# Side-chain changes in a minibinder against PTS transporter subunit EIIA

The starting design is an 85-residue helical minibinder, modelled against PTS transporter subunit EIIA from Alphaproteobacteria.

Target sequence: MLPEAVRRASCADKPAILAELAQVFSNAYAFEEETVHDALTERETLGSTGFGRGVAMPHARLDCVDQPVATLIHLDRDVDFDAADGIPVRLVLGLVSPTDSGVQHLHALAEMSRLTRDERVLHQLFEAQSEEELYTIIANSGLRDAA

Starting design: MSDSEKAKTLLEIFKEAAKESGDPGDPMFKFLLNVLIEEFARMRGKVTEEDIKLLEKVIEEYFDVSDEELKKLFEEALKKIKENQ

The two are predicted to dock like this:
Amino acid sequence: MLPEAVRRASCADKPAILAELAQVFSNAYAFEEETVHDALTERETLGSTGFGRGVAMPHARLDCVDQPVATLIHLDRDVDFDAADGIPVRLVLGLVSPTDSGVQHLHALAEMSRLTRDERVLHQLFEAQSEEELYTIIANSGLRDAA
Amino acid sequence: MSDSEKAKTLLEIFKEAAKESGDPGDPMFKFLLNVLIEEFARMRGKVTEEDIKLLEKVIEEYFDVSDEELKKLFEEALKKIKENQ
Repeated sequence: MLPEAVRRASCADKPAILAELAQVFSNAYAFEEETVHDALTERETLGSTGFGRGVAMPHARLDCVDQPVATLIHLDRDVDFDAADGIPVRLVLGLVSPTDSGVQHLHALAEMSRLTRDERVLHQLFEAQSEEELYTIIANSGLRDAA
Repeated sequence: MSDSEKAKTLLEIFKEAAKESGDPGDPMFKFLLNVLIEEFARMRGKVTEEDIKLLEKVIEEYFDVSDEELKKLFEEALKKIKENQ
């Protein structure tokens, strides 16, 4: 995960979160923003990617990537994401993978899920005061290696 | 990786994550089950009946059969996978 893919943002609702994700993916990994936005939005129509415990994990498959890439957005407020546990989200972990990389895709999502089950790491992420602090937490946790 | 090897590897990834949780009420199970099903559906016509039976056994071993939401999700997923056969 590139440092440019770790952001803090202000988003009013779920559509704004997906738009912000697309912008961050585009800027960090040089993808076309609209292509990423369409892919994330299309996947979301099939069912919420709200993981729970204050976390959403929007994900999509795109032919223009050659390996899984990830983004982290820390929100300045709780936003309803229709998560399975009904809890609004504060942390968004996005993943984009090549269409033929299903094994890597599931593995990355499983690692991200494991990370968010660690209460100490999740608390550190929620309490972080800067993008640099967020990146340091991610780097120390090994999530960067998963993507 | 062949499609047969891919299906078995996907199941192994899911099983390892399920073992780490130890709690069938953990939202991780439902989330990852959805992702697993999405990957099986993408394999169109290459998922065998044997692979589907293995998935069913994994679900039965690691989930509370009284969880109606999970049961519905699994039944809907099986319909989608079987339609692609």

All structures and outcomes are computed predictions, and none has experimental confirmation.

Binder helix 1 rests on target V103, L106 and H107. From helix 2, M28, F31, L32 and V35 cover a largely hydrophobic target surface that includes F51, M57, L106 and L109. Binder D26, E38 and E39 form salt bridges with target R117, R43 and R61, respectively. Each variant is made from, and compared with, the best design so far, called the template. Changes always refer to binder residues.

## 1. E20→A and S21→I

Once E20→A and S21→I are made, the predicted interaction is strengthened. In helix 1, S21 only grazes target R117, whereas isoleucine packs against it, plausibly using the arginine's aliphatic stem. A20 gives up a faint contact with target R114, and binder P27 gains packing on target F51. Neither change can be credited alone, and both enter the template.

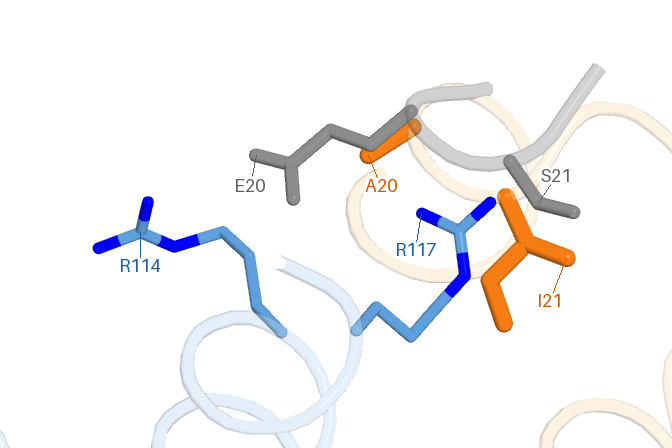
E20→A and S21→I beside target R114 and R117, with old side chains gray, new ones orange and target residues blue. Each close-up shows one of several predicted models, with close polar atoms joined by dashes; a bond that most other predictions lack is treated as absent in the text.

## 2. F31→I and L32→K

Swap in F31→I and L32→K, and predicted binding is far weaker, with no reliable pose. In the template, F31 spans target T49, F51, M57, H59 and L109, while L32 lies on L109 and A110. Shrinking one and charging the other probably disrupts the hydrophobic centre of the interface.

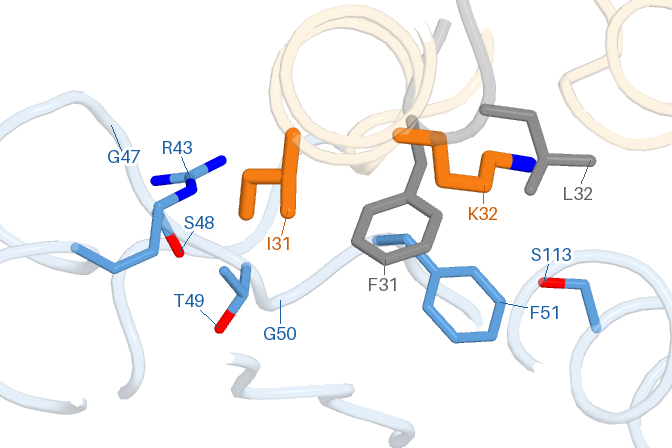
F31→I and L32→K laid onto the template's pose, near target T49, F51 and S113.

## 3. I13→V and L32→F

For I13→V with L32→F, the prediction is weakened binding. V13 retains helix 1's contacts with target L106 and H107, and F32 reaches further than leucine, adding target F51, L106 and S113. However, binder K6, I21 and P27 lose their packing on target V103, R117 and F51, so the larger ring may shift the binder's seating.

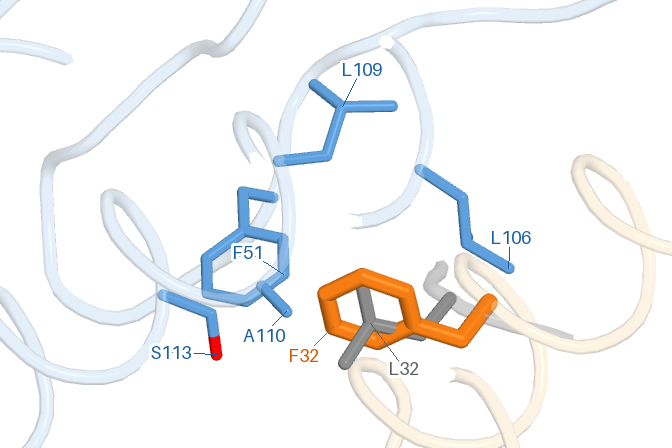
L32→F among target F51, L106, L109, A110 and S113.

## 4. M28→F and E39→F

Once M28→F and E39→F are made, the predicted interaction is severely undermined. No dependable pose emerges. A rigid ring may fit poorly where M28 meets target F51, S113 and R117, and F39 cannot replace the salt bridge to target R61.

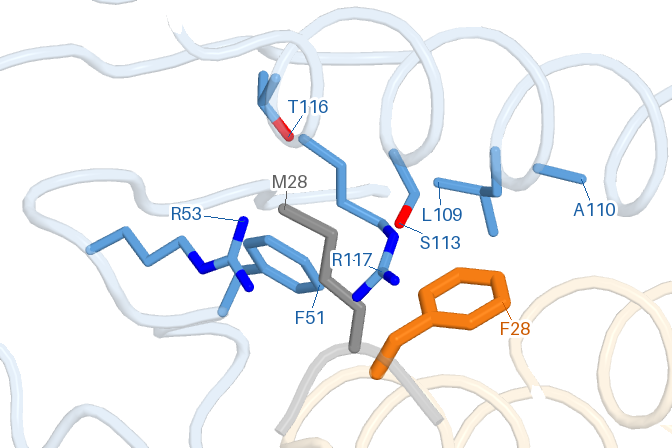
M28→F near target F51, S113 and R117.

## 5. M1→F and V35→I

With M1→F and V35→I swapped in, the binder is predicted to bind more weakly. The N-terminal residue now packs on target V103 instead of brushing it, and I35 adds target H59 to L106 and L109. Binder E38 loses its packing on target R43, but the contacts offer no clear explanation.

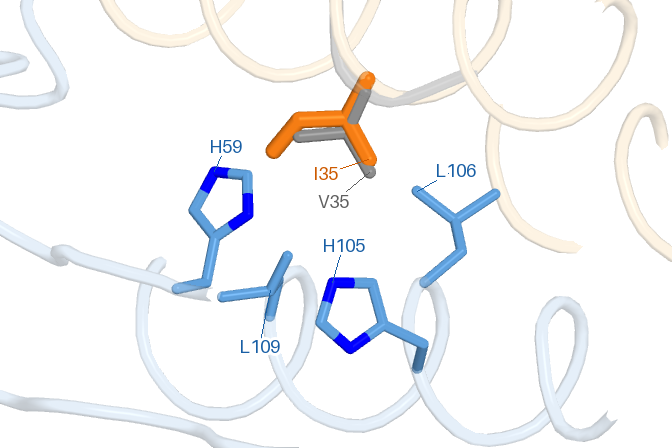
V35→I beside target H59, L106 and L109.

## 6. F31→D and R42→F

The prediction for F31→D with R42→F is much weaker binding. D31 forms a salt bridge with target R43 and a hydrogen bond to H59, but abandons T49, M57 and L109. Polar bonds seem a poor trade for the ring's coverage. F42 removes a like-charge pairing with target R61, along with the packing there.

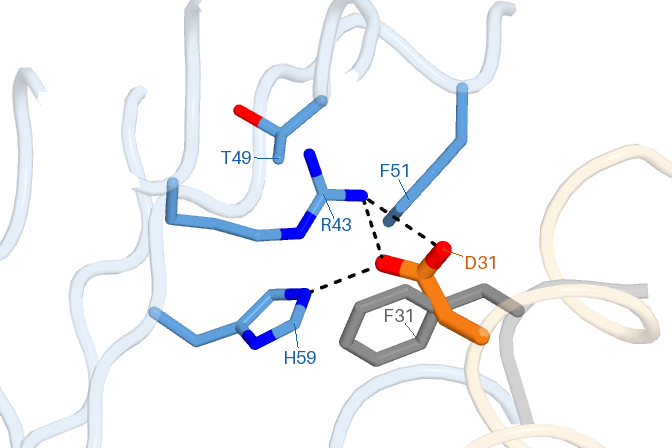
F31→D near target R43, T49, F51 and H59, with the old binder laid onto the new pose.

## 7. D26→E and E39→S

Once D26→E and E39→S are made, the modelled interaction is undermined. The longer loop residue pairs with target R53 instead of R117. S39 offers target R61 only a hydrogen bond in place of a salt bridge, and no longer packs on G102. Either loss could contribute.

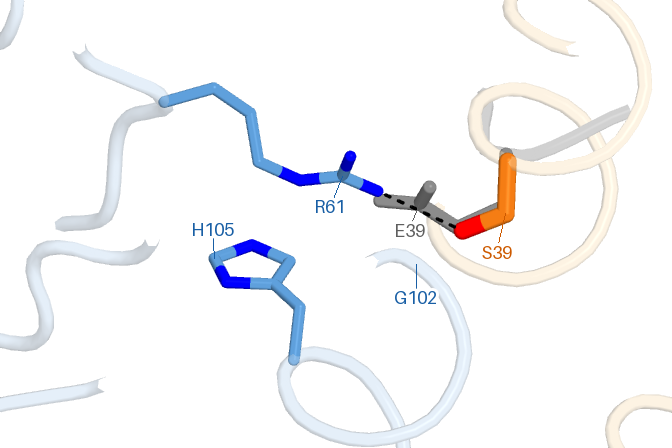
E39→S near target R61, G102 and H105.

## 8. I21→L and E39→D

Swap in I21→L and E39→D, and predicted binding falls sharply, leaving the pose uncertain. Leucine reshapes the side chain that lies on target R117. Aspartate keeps the negative charge but may be too short to engage target R61 as glutamate does.

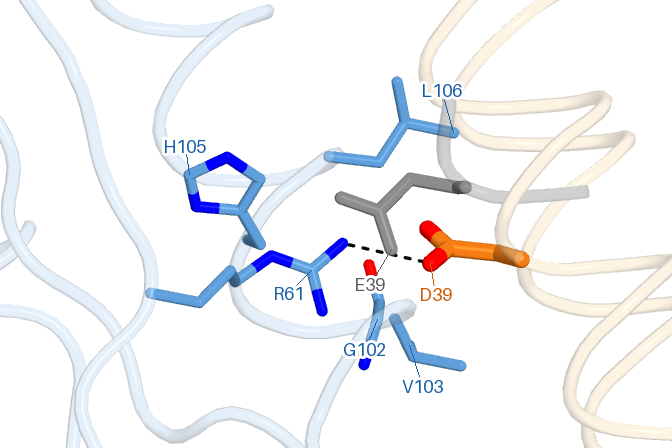
E39→D near target R61, G102 and H105.

## 9. M28→A and E60→R

For M28→A with E60→R, predicted binding is greatly improved. Near the start of helix 2, A28 keeps target F51 but releases S113 and R117, and binder P27 leaves F51. Position 60, in helix 3, has no stable target contact in either form. The smaller side chain may relieve crowding, although the distant charge reversal could also matter. Both changes are carried into the template.

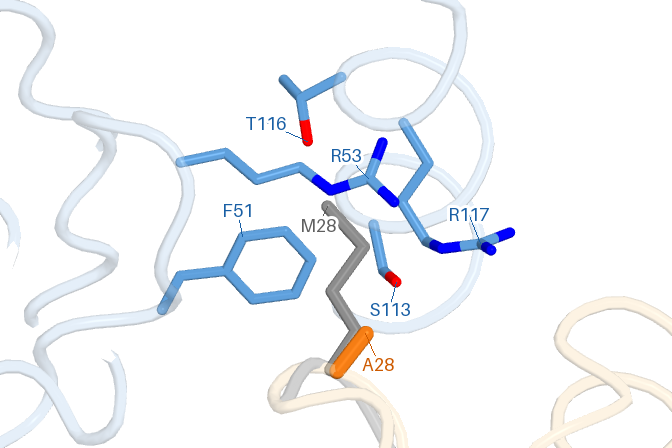
M28→A beside target F51, R53, S113 and R117.

## 10. E12→K and P27→A

Once E12→K and P27→A are made, the predicted interaction is weakened. Position 12 stays off the interface. P27 packs on target D85 in this template, whereas alanine merely skims target F51, G52 and A84. Proline may supply both contact and rigidity at the start of helix 2.

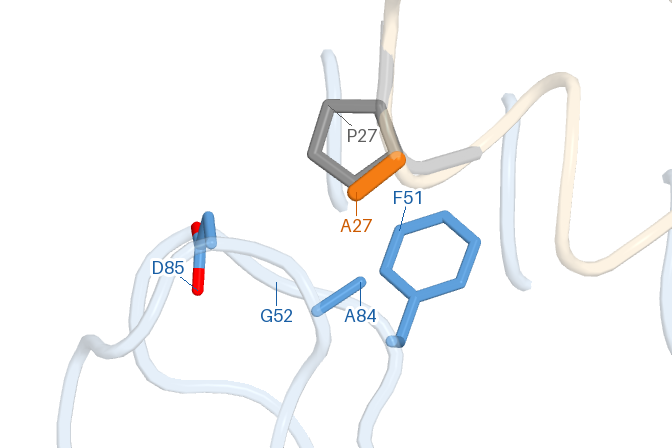
P27→A near target F51, G52, A84 and D85.

## 11. G25→D and K79→Q

Swapping in G25→D and K79→Q gives a far weaker binder in the prediction. Neither position touches the target consistently, before or after, so contacts do not explain this. The loop preceding binder D26 may need glycine's backbone freedom.

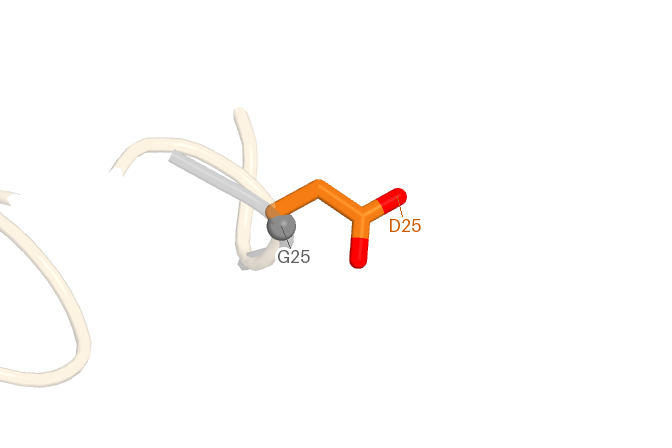
G25→D, with no target residue close enough to draw.

## 12. D26→E and N84→H

The prediction for D26→E with N84→H is weakened binding. In this template D26 bridges target R53 and R117, while glutamate retains only R53. In helix 4, H84 gains packing on target L46, and elsewhere binder E38 stops packing on target R43. The shorter acid appears better placed between the arginines.

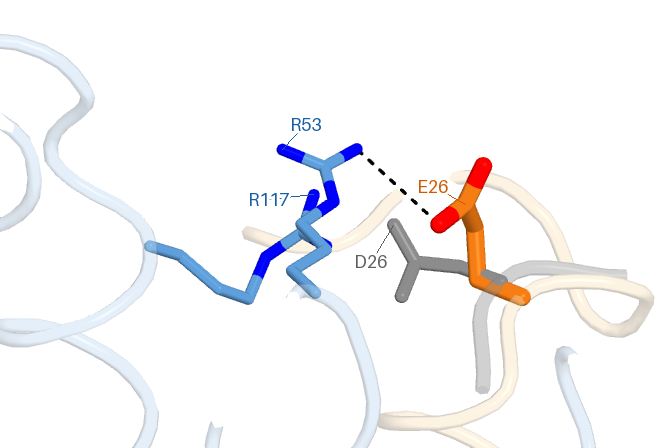
D26→E with target R53 and R117.

## 13. S4→E and P24→L

Once S4→E and P24→L are made, the computed interaction is undermined. Neither the helix 1 site nor the loop site holds a target contact in either form. Binder E38 again loses packing on target R43. The cause is unclear, though removing proline could loosen the loop.

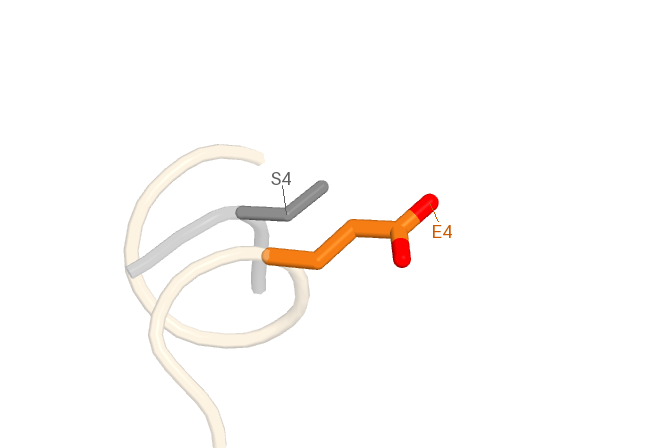
S4→E, with no target residue close enough to draw.

## 14. G22→P and E39→V

Swap in G22→P and E39→V, and the binder is predicted to be much weaker. P22 constrains the loop and only brushes target R117. V39 keeps target G102 but cannot form the salt bridge to R61, and binder R42 also stops packing on that arginine.

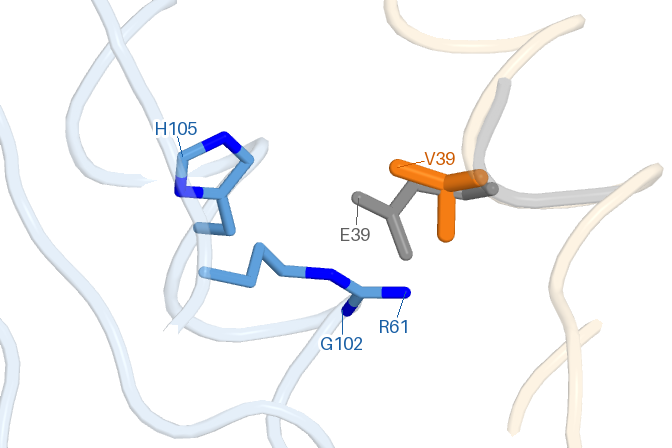
E39→V near target R61, G102 and H105.

## 15. E39→V and N84→H

For E39→V with N84→H, predicted binding is greatly weakened. H84 hydrogen-bonds to target E42 and packs on target E42 and L46. Yet the salt bridge to target R61 and binder R42's packing there disappear again. The same loss beside a different partner change points toward position 39.

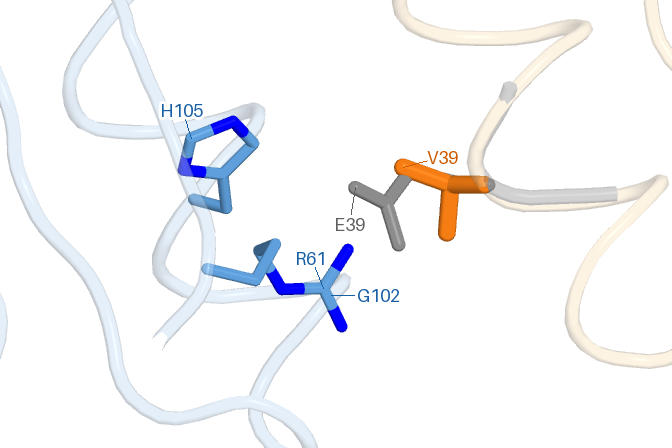
E39→V beside target R61, G102 and H105.

## 16. D26→E and V35→A

Once D26→E and V35→A are made, the predicted interaction is badly undermined. E26 here holds neither target R53 nor R117, and A35 scarcely reaches target L106 and L109. The variant probably suffers from losing both a charged anchor and hydrophobic filling.

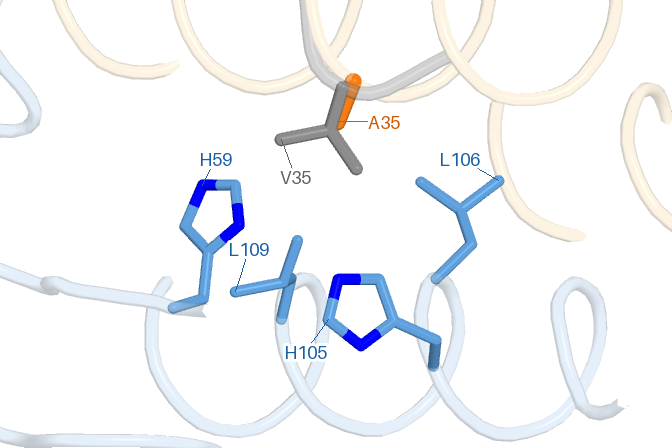
V35→A near target H59, L106 and L109.

## 17. L32→M and E39→D

With L32→M and E39→D swapped in, predicted binding is far weaker and no trustworthy pose is found. Methionine is hydrophobic but more flexible than the leucine resting on target L109 and A110. As in variant 8, aspartate may fall short of target R61.

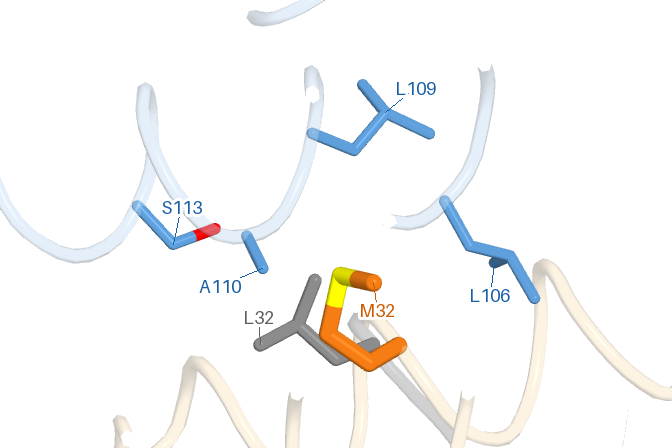
L32→M near target L106, L109, A110 and S113.

## The resulting design and what the target favors

The best design is variant 9, carrying E20→A, S21→I, M28→A and E60→R. Its modelled interface is confident, and it is predicted to bind far better than the starting design.

Final sequence: MSDSEKAKTLLEIFKEAAKAIGDPGDPAFKFLLNVLIEEFARMRGKVTEEDIKLLEKVIREYFDVSDEELKKLFEEALKKIKENQ

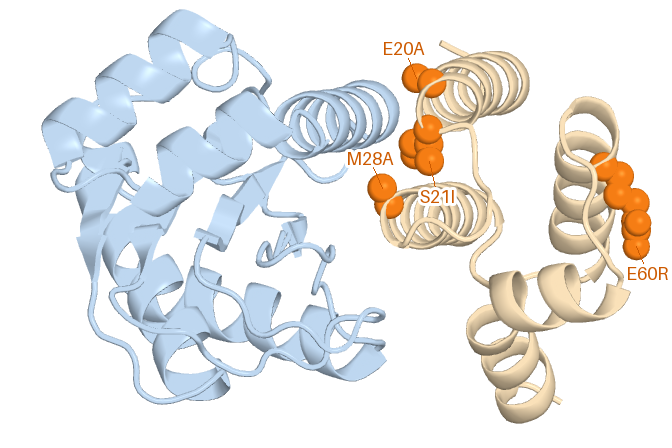
The final complex, with the target pale blue, the binder pale orange and changed side chains as orange spheres.

Because the changes come in pairs, preferences at single positions are inferences. The predictions favor a hydrophobic centre on the binder: aromatic F31 over target F51, M57 and L109, with medium-sized aliphatic L32 and V35 against the target helix spanning L106 to A110. Binder L10 and I13 extend this patch, I21 lies on target R117, and a small residue at 28 appears to suit the site beside target F51.

Around that centre, the predictions favor binder acids of the appropriate length facing target arginines: aspartate at 26 for R53 and R117, and glutamate at 39 for R61. Every variant replacing either fares worse. Binder E38, itself never changed, pairs with target R43.

The predictions disfavor charge at binder positions 31 and 32, extra bulk at 28, 32 or 35, alanine at 35, and replacing the glycines and prolines from 22 to 27. Added contacts alone do not ensure better predicted binding, especially when the salt bridges are lost.